# A nanobody against a bacterial luciferase-like protein

Our target is a bacterial luciferase-like domain-containing protein.

Target sequence: MWVPVTGSKETIEWAGRHDIPITPGLLPIRGVREDIIRYYARCLAAHGHRLTPDHLIIQASAYVADSKAQAVKEAGPYLLYFNRTLFSHGNITEADLQRDAGYLSAGSYDYMRPENLPFVSGARERYRDMTMADVEREAEHWPYGTADEVTERLIEAADHAGASTVLINLNRGAMPHEQFVEQLRRFGAKVLPALQAHTVTRVPLA

Starting nanobody, numbered sequentially along the chain: QVQLVESGGGLVQAEGSLRLSCLVSGDTIERHMVGWYRQAPGKQREFVARISSEGDIRYADSVRGRFTISKDNSKKTLYLQMGSLQPEDTAVYYCRLLKGGLYWGQGTQVTVSS

The two are predicted to dock like this:
Amino acid sequence: MWVPVTGSKETIEWAGRHDIPITPGLLPIRGVREDIIRYYARCLAAHGHRLTPDHLIIQASAYVADSKAQAVKEAGPYLLYFNRTLFSHGNITEADLQRDAGYLSAGSYDYMRPENLPFVSGARERYRDMTMADVEREAEHWPYGTADEVTERLIEAADHAGASTVLINLNRGAMPHEQFVEQLRRFGAKVLPALQAHTVTRVPLA
Amino acid sequence: QVQLVESGGGLVQAEGSLRLSCLVSGDTIERHMVGWYRQAPGKQREFVARISSEGDIRYADSVRGRFTISKDNSKKTLYLQMGSLQPEDTAVYYCRLLKGGLYWGQGTQVTVSS
Repeated sequence: MWVPVTGSKETIEWAGRHDIPITPGLLPIRGVREDIIRYYARCLAAHGHRLTPDHLIIQASAYVADSKAQAVKEAGPYLLYFNRTLFSHGNITEADLQRDAGYLSAGSYDYMRPENLPFVSGARERYRDMTMADVEREAEHWPYGTADEVTERLIEAADHAGASTVLINLNRGAMPHEQFVEQLRRFGAKVLPALQAHTVTRVPLA
Repeated sequence: QVQLVESGGGLVQAEGSLRLSCLVSGDTIERHMVGWYRQAPGKQREFVARISSEGDIRYADSVRGRFTISKDNSKKTLYLQMGSLQPEDTAVYYCRLLKGGLYWGQGTQVTVSS
């Protein structure tokens, strides 16, 4: 059983108390993920548990094409659609960080380094107004590209996080069925074997 | 066709050193991820070290500070300098190339006696 973590300390504390693996963060923002993992490690230790690679599942949006430019061209519109329509409506606002809002409490993010809070509090507006130029800029660091480029980026991300599991999203939404099935075939044939052969042995942030 | 051939394995005493080589024939290793893995008897194959397509180097924690990975692109050869060897380093060592898929060598045996 895994617990999705958007970053609220209440969820991290619950998972740490119960020794339950987490998926840290909704986006692959390294600073935010680092802060979540550090806090989670403290919560585990406070209850007699030790952080291991099996505690962490990282998420990645991936797309395999003949080049990175082609991957962005083919997948970018669907990522833009997801960000502008789906993700922008569910994200925490700056006002939510300063007050109780449903399941949130004041100070739910007080464990985070201040430089990481803008990535949490500004997400709704950032994604609502996102352009293809923004997608292209972000995708430069994402596992979009040739099978080898995708494989390298995913191995690096798993090692950096110290995670033994990667949750791969090949379709952020609205992708035609046949395009998605082809992505499953490419990823399974050309990327997955290398990921399965790779071993992560420690969490470097713990 | 791309082939990888490891050499340099053997029997060595604890605290000793070995240098493994992996010759890649049939293609270049420049701008491709290359690395070393090992498999001890009765265990899963595990990561040892890699050089990314961009030249970045990573080590498994169990070997960091004792092993050094390097390559010579002109000789199409990947190296693993192993120092301060311990009995738990005993394994078959495999080199790996990522280029449009995975390529593995046949492996070279390293045995560290106490």

Nothing here has been measured: every structure and every effect on binding is a model's prediction.

## The three binding loops

We begin in the binder's CDR1. With lysine in place of Met33, the complex is predicted to form less readily. Neither the starting design nor this variant settles into a reliable position on the target, so we have no contacts to explain the drop. The starting sequence remains our working design.

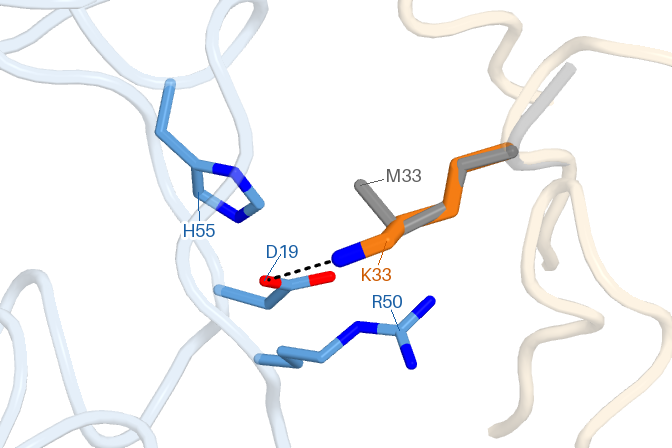
Lysine (new, orange) in place of Met33 (old, gray), with the old binder laid onto the variant's pose near the target's Asp19, Arg50 and His55 (blue). These views use one predicted model apiece and draw its polar contacts as dashes; the description keeps to bonds found in a majority of the models.

Next, in CDR2, lysine in place of Asp56 decreases the binder's predicted affinity. The substitution reverses a charge, but the placement is again uncertain before and after, and we cannot say what that charge meets. We leave it out.

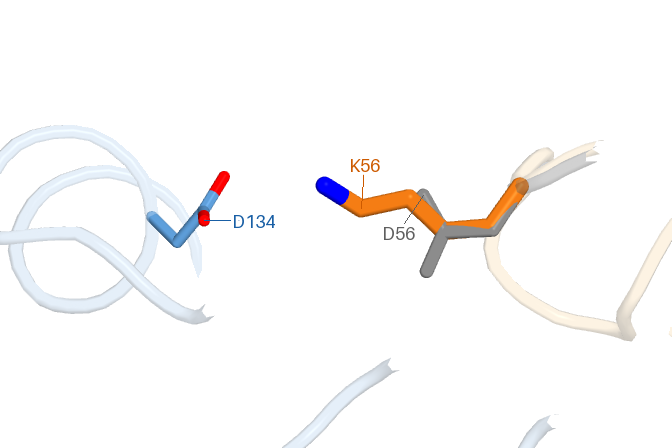
Lysine in place of Asp56, with the old binder laid onto the variant's pose near the target's Asp134.

In CDR3, asparagine in place of Leu102 is predicted to be highly beneficial for binding. The nanobody now takes up a well-defined position, with Asn102 resting against the target's Ala194. Perhaps a smaller, polar side chain lets the loop sit where leucine does not, though this contact alone hardly explains so large a gain. The variant becomes the working design.

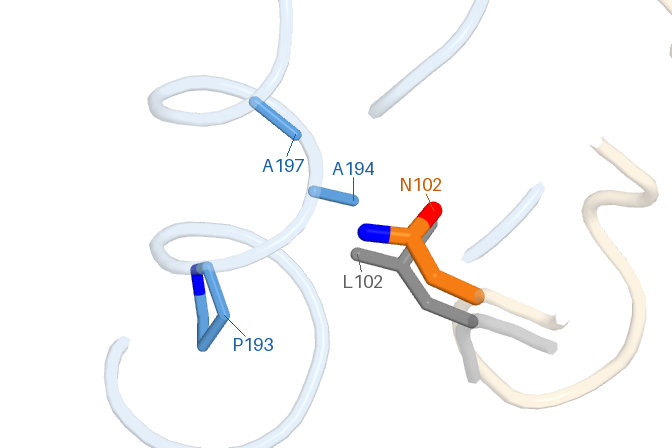
Asparagine in place of Leu102, beside the target's Pro193, Ala194 and Ala197.

## The CDR2 and CDR1 side

Now we try lysine in place of Asp56 on this background, and the predicted consequence is strengthened binding. Neither side chain makes a lasting contact with the target. The nearby surface is acidic, however, so exchanging a negative charge for a positive one may help from a distance. Notice that the same substitution has given opposite results, possibly because its benefit depends on the binder facing this surface. Lys56 joins Asn102 in the working design.

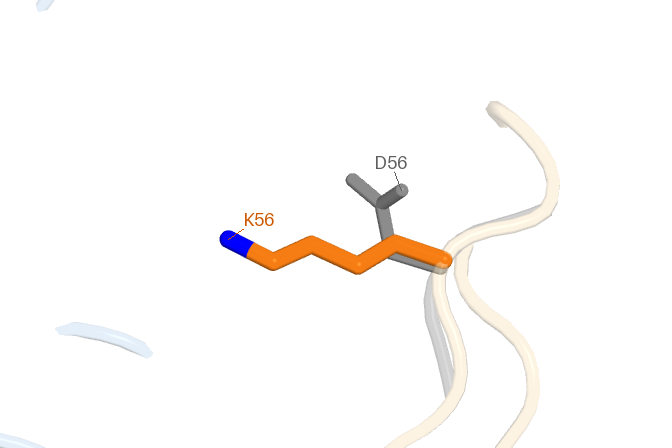
Lysine in place of Asp56, with no target residue close enough to be drawn.

Staying in CDR2, tyrosine in place of the binder's Arg50 gives a large loss in predicted affinity. The arginine forms salt bridges with the target's Glu156 and Asp159. Tyrosine has no positive charge to offer those carboxylates, and the variant can no longer be placed with confidence. That suggests these salt bridges anchor the complex, and we keep Arg50.

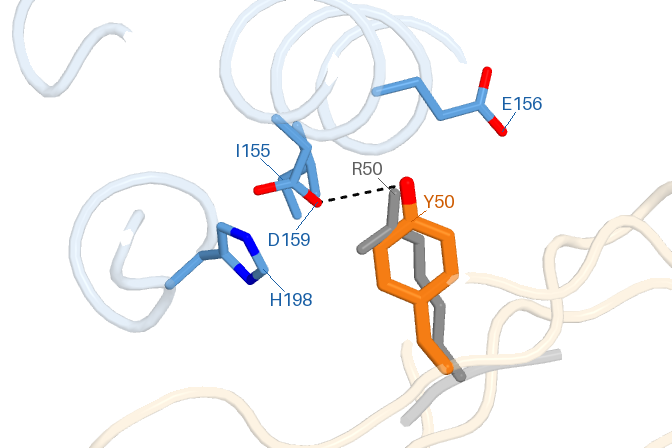
Tyrosine in place of Arg50, near the target's Ile155, Glu156, Asp159 and His198.

Over in CDR1, with arginine in place of His32, the complex is expected to form about as readily. The histidine only grazes the target's Asp148, and the arginine finds no steady partner. A nearby acid evidently does not guarantee a salt bridge. The working design is unchanged.

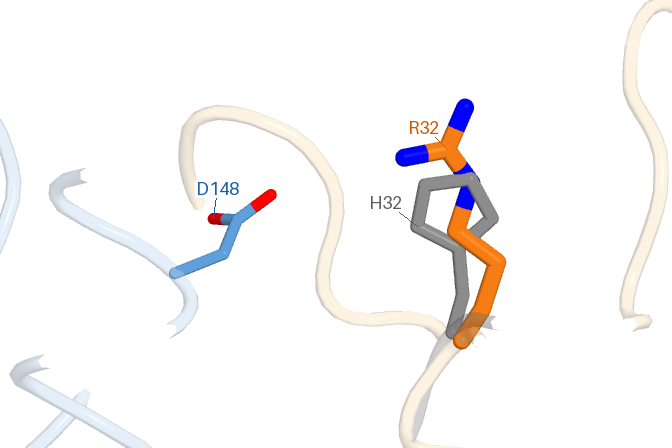
Arginine in place of His32, near the target's Asp148.

## CDR3 and CDR2 along the acidic helix

Within CDR3, isoleucine in place of Gly101 sharply decreases predicted affinity. The glycine makes only a glancing contact with the target's Asp148, yet with isoleucine the whole arrangement becomes uncertain. Glycine allows backbone angles that a branched residue resists, so its value may lie in shaping the loop. Gly101 stays.

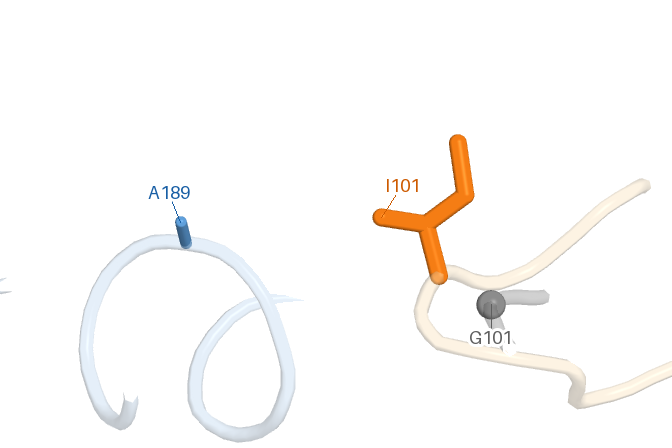
Isoleucine in place of Gly101, with the target's Ala189.

In the same loop, tyrosine in place of Leu98 is predicted to be highly detrimental to binding. The leucine nestles against the target's Asp148 and Thr151, whereas the variant has no dependable binding mode. A long, rigid ring may be a poor fit for that space, and we do not carry it forward.

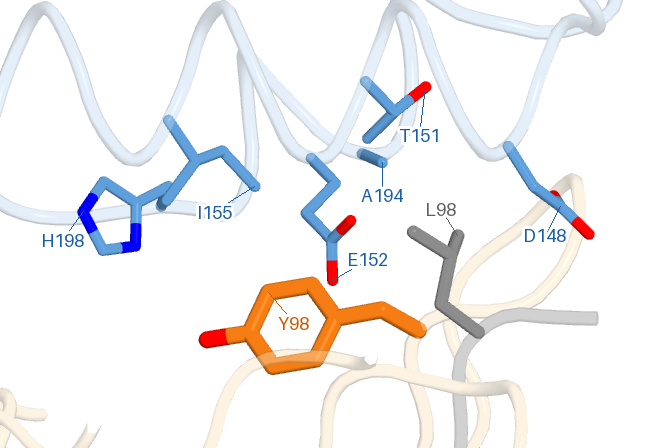
Tyrosine in place of Leu98, among the target's Asp148, Thr151, Glu152, Ile155, Ala194 and His198.

Back in CDR2, we put threonine in place of Ser53, and the modelled consequence is weakened binding. The serine hydrogen-bonds to the target's Glu152 through both backbone and side chain. Threonine keeps these bonds and also presses against the glutamate, but the binder's Met33 loses contact with the target's Ile155. The extra methyl group may nudge the loops out of their preferred fit. We keep the serine.

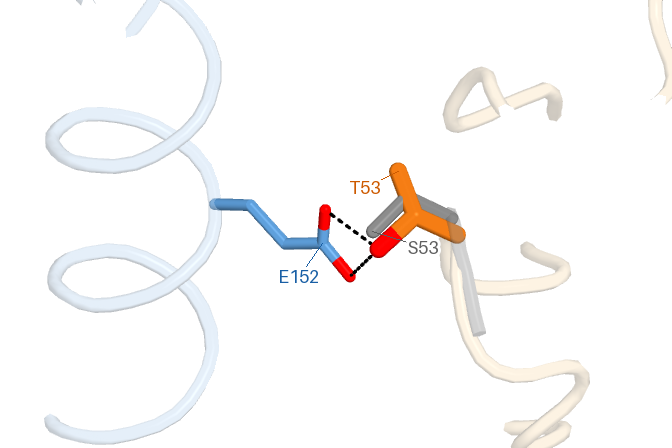
Threonine in place of Ser53, beside the target's Glu152.

Returning to CDR3, alanine in place of Leu98 brings a large loss in computed affinity. Alanine is probably too short to reproduce leucine's packing against the target's Asp148 and Thr151, and the nanobody's position again becomes doubtful. With both a larger and a smaller residue faring badly, this site appears to need something close to leucine's size and shape. Leu98 remains.

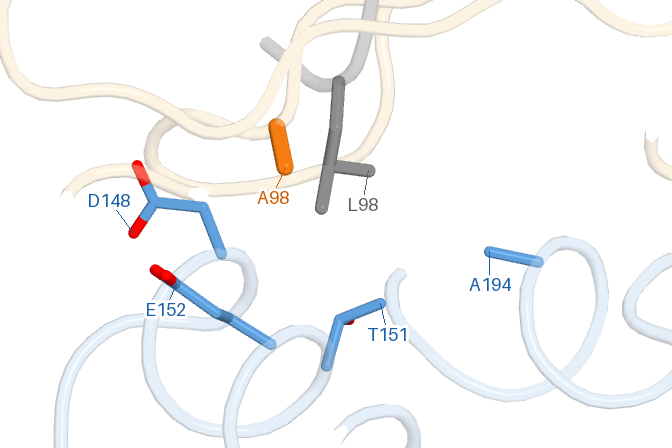
Alanine in place of Leu98, near the target's Asp148, Thr151, Glu152 and Ala194.

## The tip and base of CDR3

If the binder carries phenylalanine in place of Gly100, its complex is predicted to form far less readily. The glycine's backbone hydrogen-bonds to the target's Asp148, while the variant yields no trustworthy structure of the complex. A hydrophobic ring may be unwelcome beside that charged residue. The working design keeps its glycine.

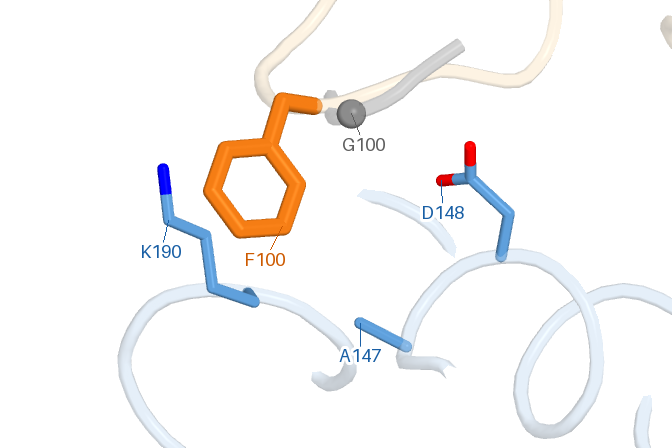
Phenylalanine in place of Gly100, with the variant laid onto the earlier design's pose beside the target's Ala147, Asp148 and Lys190.

At the base of the loop, lysine in place of Arg96 decreases predicted affinity. The arginine donates a hydrogen bond to the backbone of the target's Ala194. Lysine loses that bond and merely brushes the target's Ile155, while the binder's Met33 no longer lies against that isoleucine. One reading is that lysine keeps a charge in fairly nonpolar surroundings without a hydrogen bond to compensate. We set it aside.

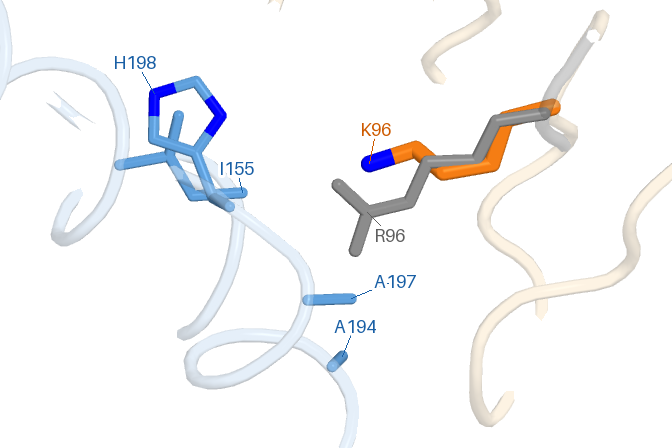
Lysine in place of Arg96, near the target's Ile155, Ala194, Ala197 and His198.

At the tip, valine in place of Gly100 is predicted to be very detrimental to binding. The backbone bond to the target's Asp148 survives, and valine adds a contact with the target's Lys190. Elsewhere, though, the binder's Leu98 shifts from Asp148 toward Glu152, its Met33 leaves Ile155, and its Trp104 leaves Ala197. A nonpolar side chain that branches close to the backbone seems to disturb how the binder sits, so this variant is dropped.

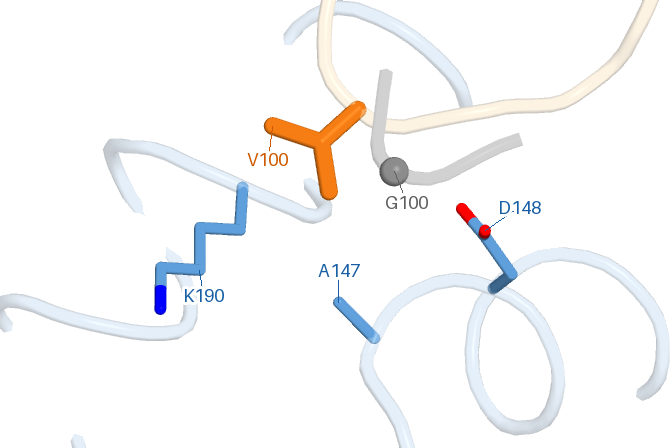
Valine in place of Gly100, beside the target's Ala147, Asp148 and Lys190.

With histidine in place of Gly100, the expected consequence is essentially preserved binding. The backbone hydrogen bond to the target's Asp148 persists, and no new contact appears. Since histidine is sizeable, bulk alone cannot explain the phenylalanine and valine results. Its polar ring may better suit this charged neighborhood. With no clear gain, we stay with glycine.

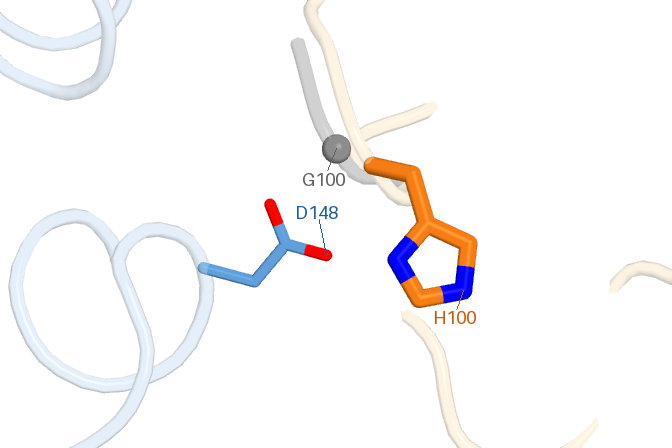
Histidine in place of Gly100, beside the target's Asp148.

At the base again, glutamine in place of Arg96 gives a gain in predicted affinity. The hydrogen bond to the target's Ala194 disappears, and glutamine makes no persistent contact of its own. The binder's Met33 and Trp104 also lose their packing against Ile155 and Ala197, respectively, but its Gly101 gains a backbone hydrogen bond to the target's Asp148.

Lysine also gives up the Ala194 bond and the Met33 contact, so those losses alone do not decide the outcome. A neutral side chain may be easier to accommodate here, letting CDR3 settle against Asp148. Gln96 enters the working design.

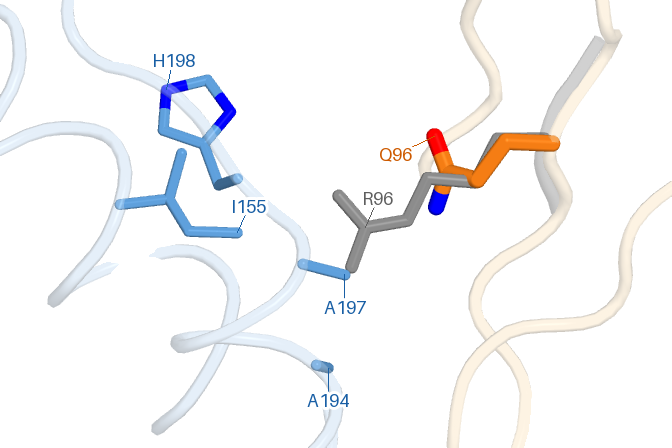
Glutamine in place of Arg96, near the target's Ile155, Ala194, Ala197 and His198.

## The whole interface

That brings us to the best design overall, which carries Lys56, Gln96 and Asn102. It is predicted to bind far better than the starting nanobody, with a confidently modelled interface.

Final sequence: QVQLVESGGGLVQAEGSLRLSCLVSGDTIERHMVGWYRQAPGKQREFVARISSEGKIRYADSVRGRFTISKDNSKKTLYLQMGSLQPEDTAVYYCQLLKGGNYWGQGTQVTVSS

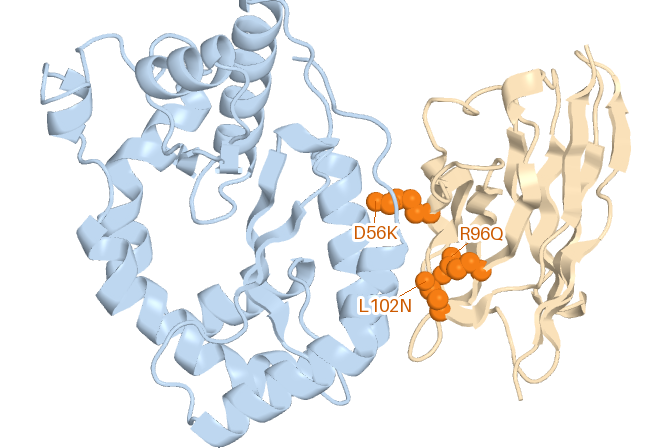
The whole final complex, with the target in pale blue, the binder in pale orange and the side chains that differ from the start as orange spheres.

So what does this target want? The predictions favor a binder that complements its acidic helix. The target's Glu156 and Asp159 call for positive charge, supplied by the binder's Arg50 and supported by Arg58. The target's Glu152 takes hydrogen bonds from the small Ser53 and packing from Met33. Its Asp148 is met by the backbones of Gly100 and Gly101, while the medium-sized, aliphatic Leu98 fits against Asp148 and Thr151.

Beyond that helix, the models favor asparagine over leucine at binder position 102, beside the target's Ala194. They also prefer neutral glutamine at 96 and, once the binder faces this site, lysine at 56, though neither makes a steady contact. The framework completes the interface, with Tyr37 and Phe47 against the target's His198 and Asp61 in a salt bridge with its Arg202. Those framework positions have not been varied, so their importance is untested.

The predictions argue against giving up the charge at binder position 50, markedly enlarging or shrinking Leu98, using threonine at 53 or lysine at 96, and putting hydrophobic side chains at 100 or 101. Throughout, they favor preserving the fit of the whole interface over adding one more local contact.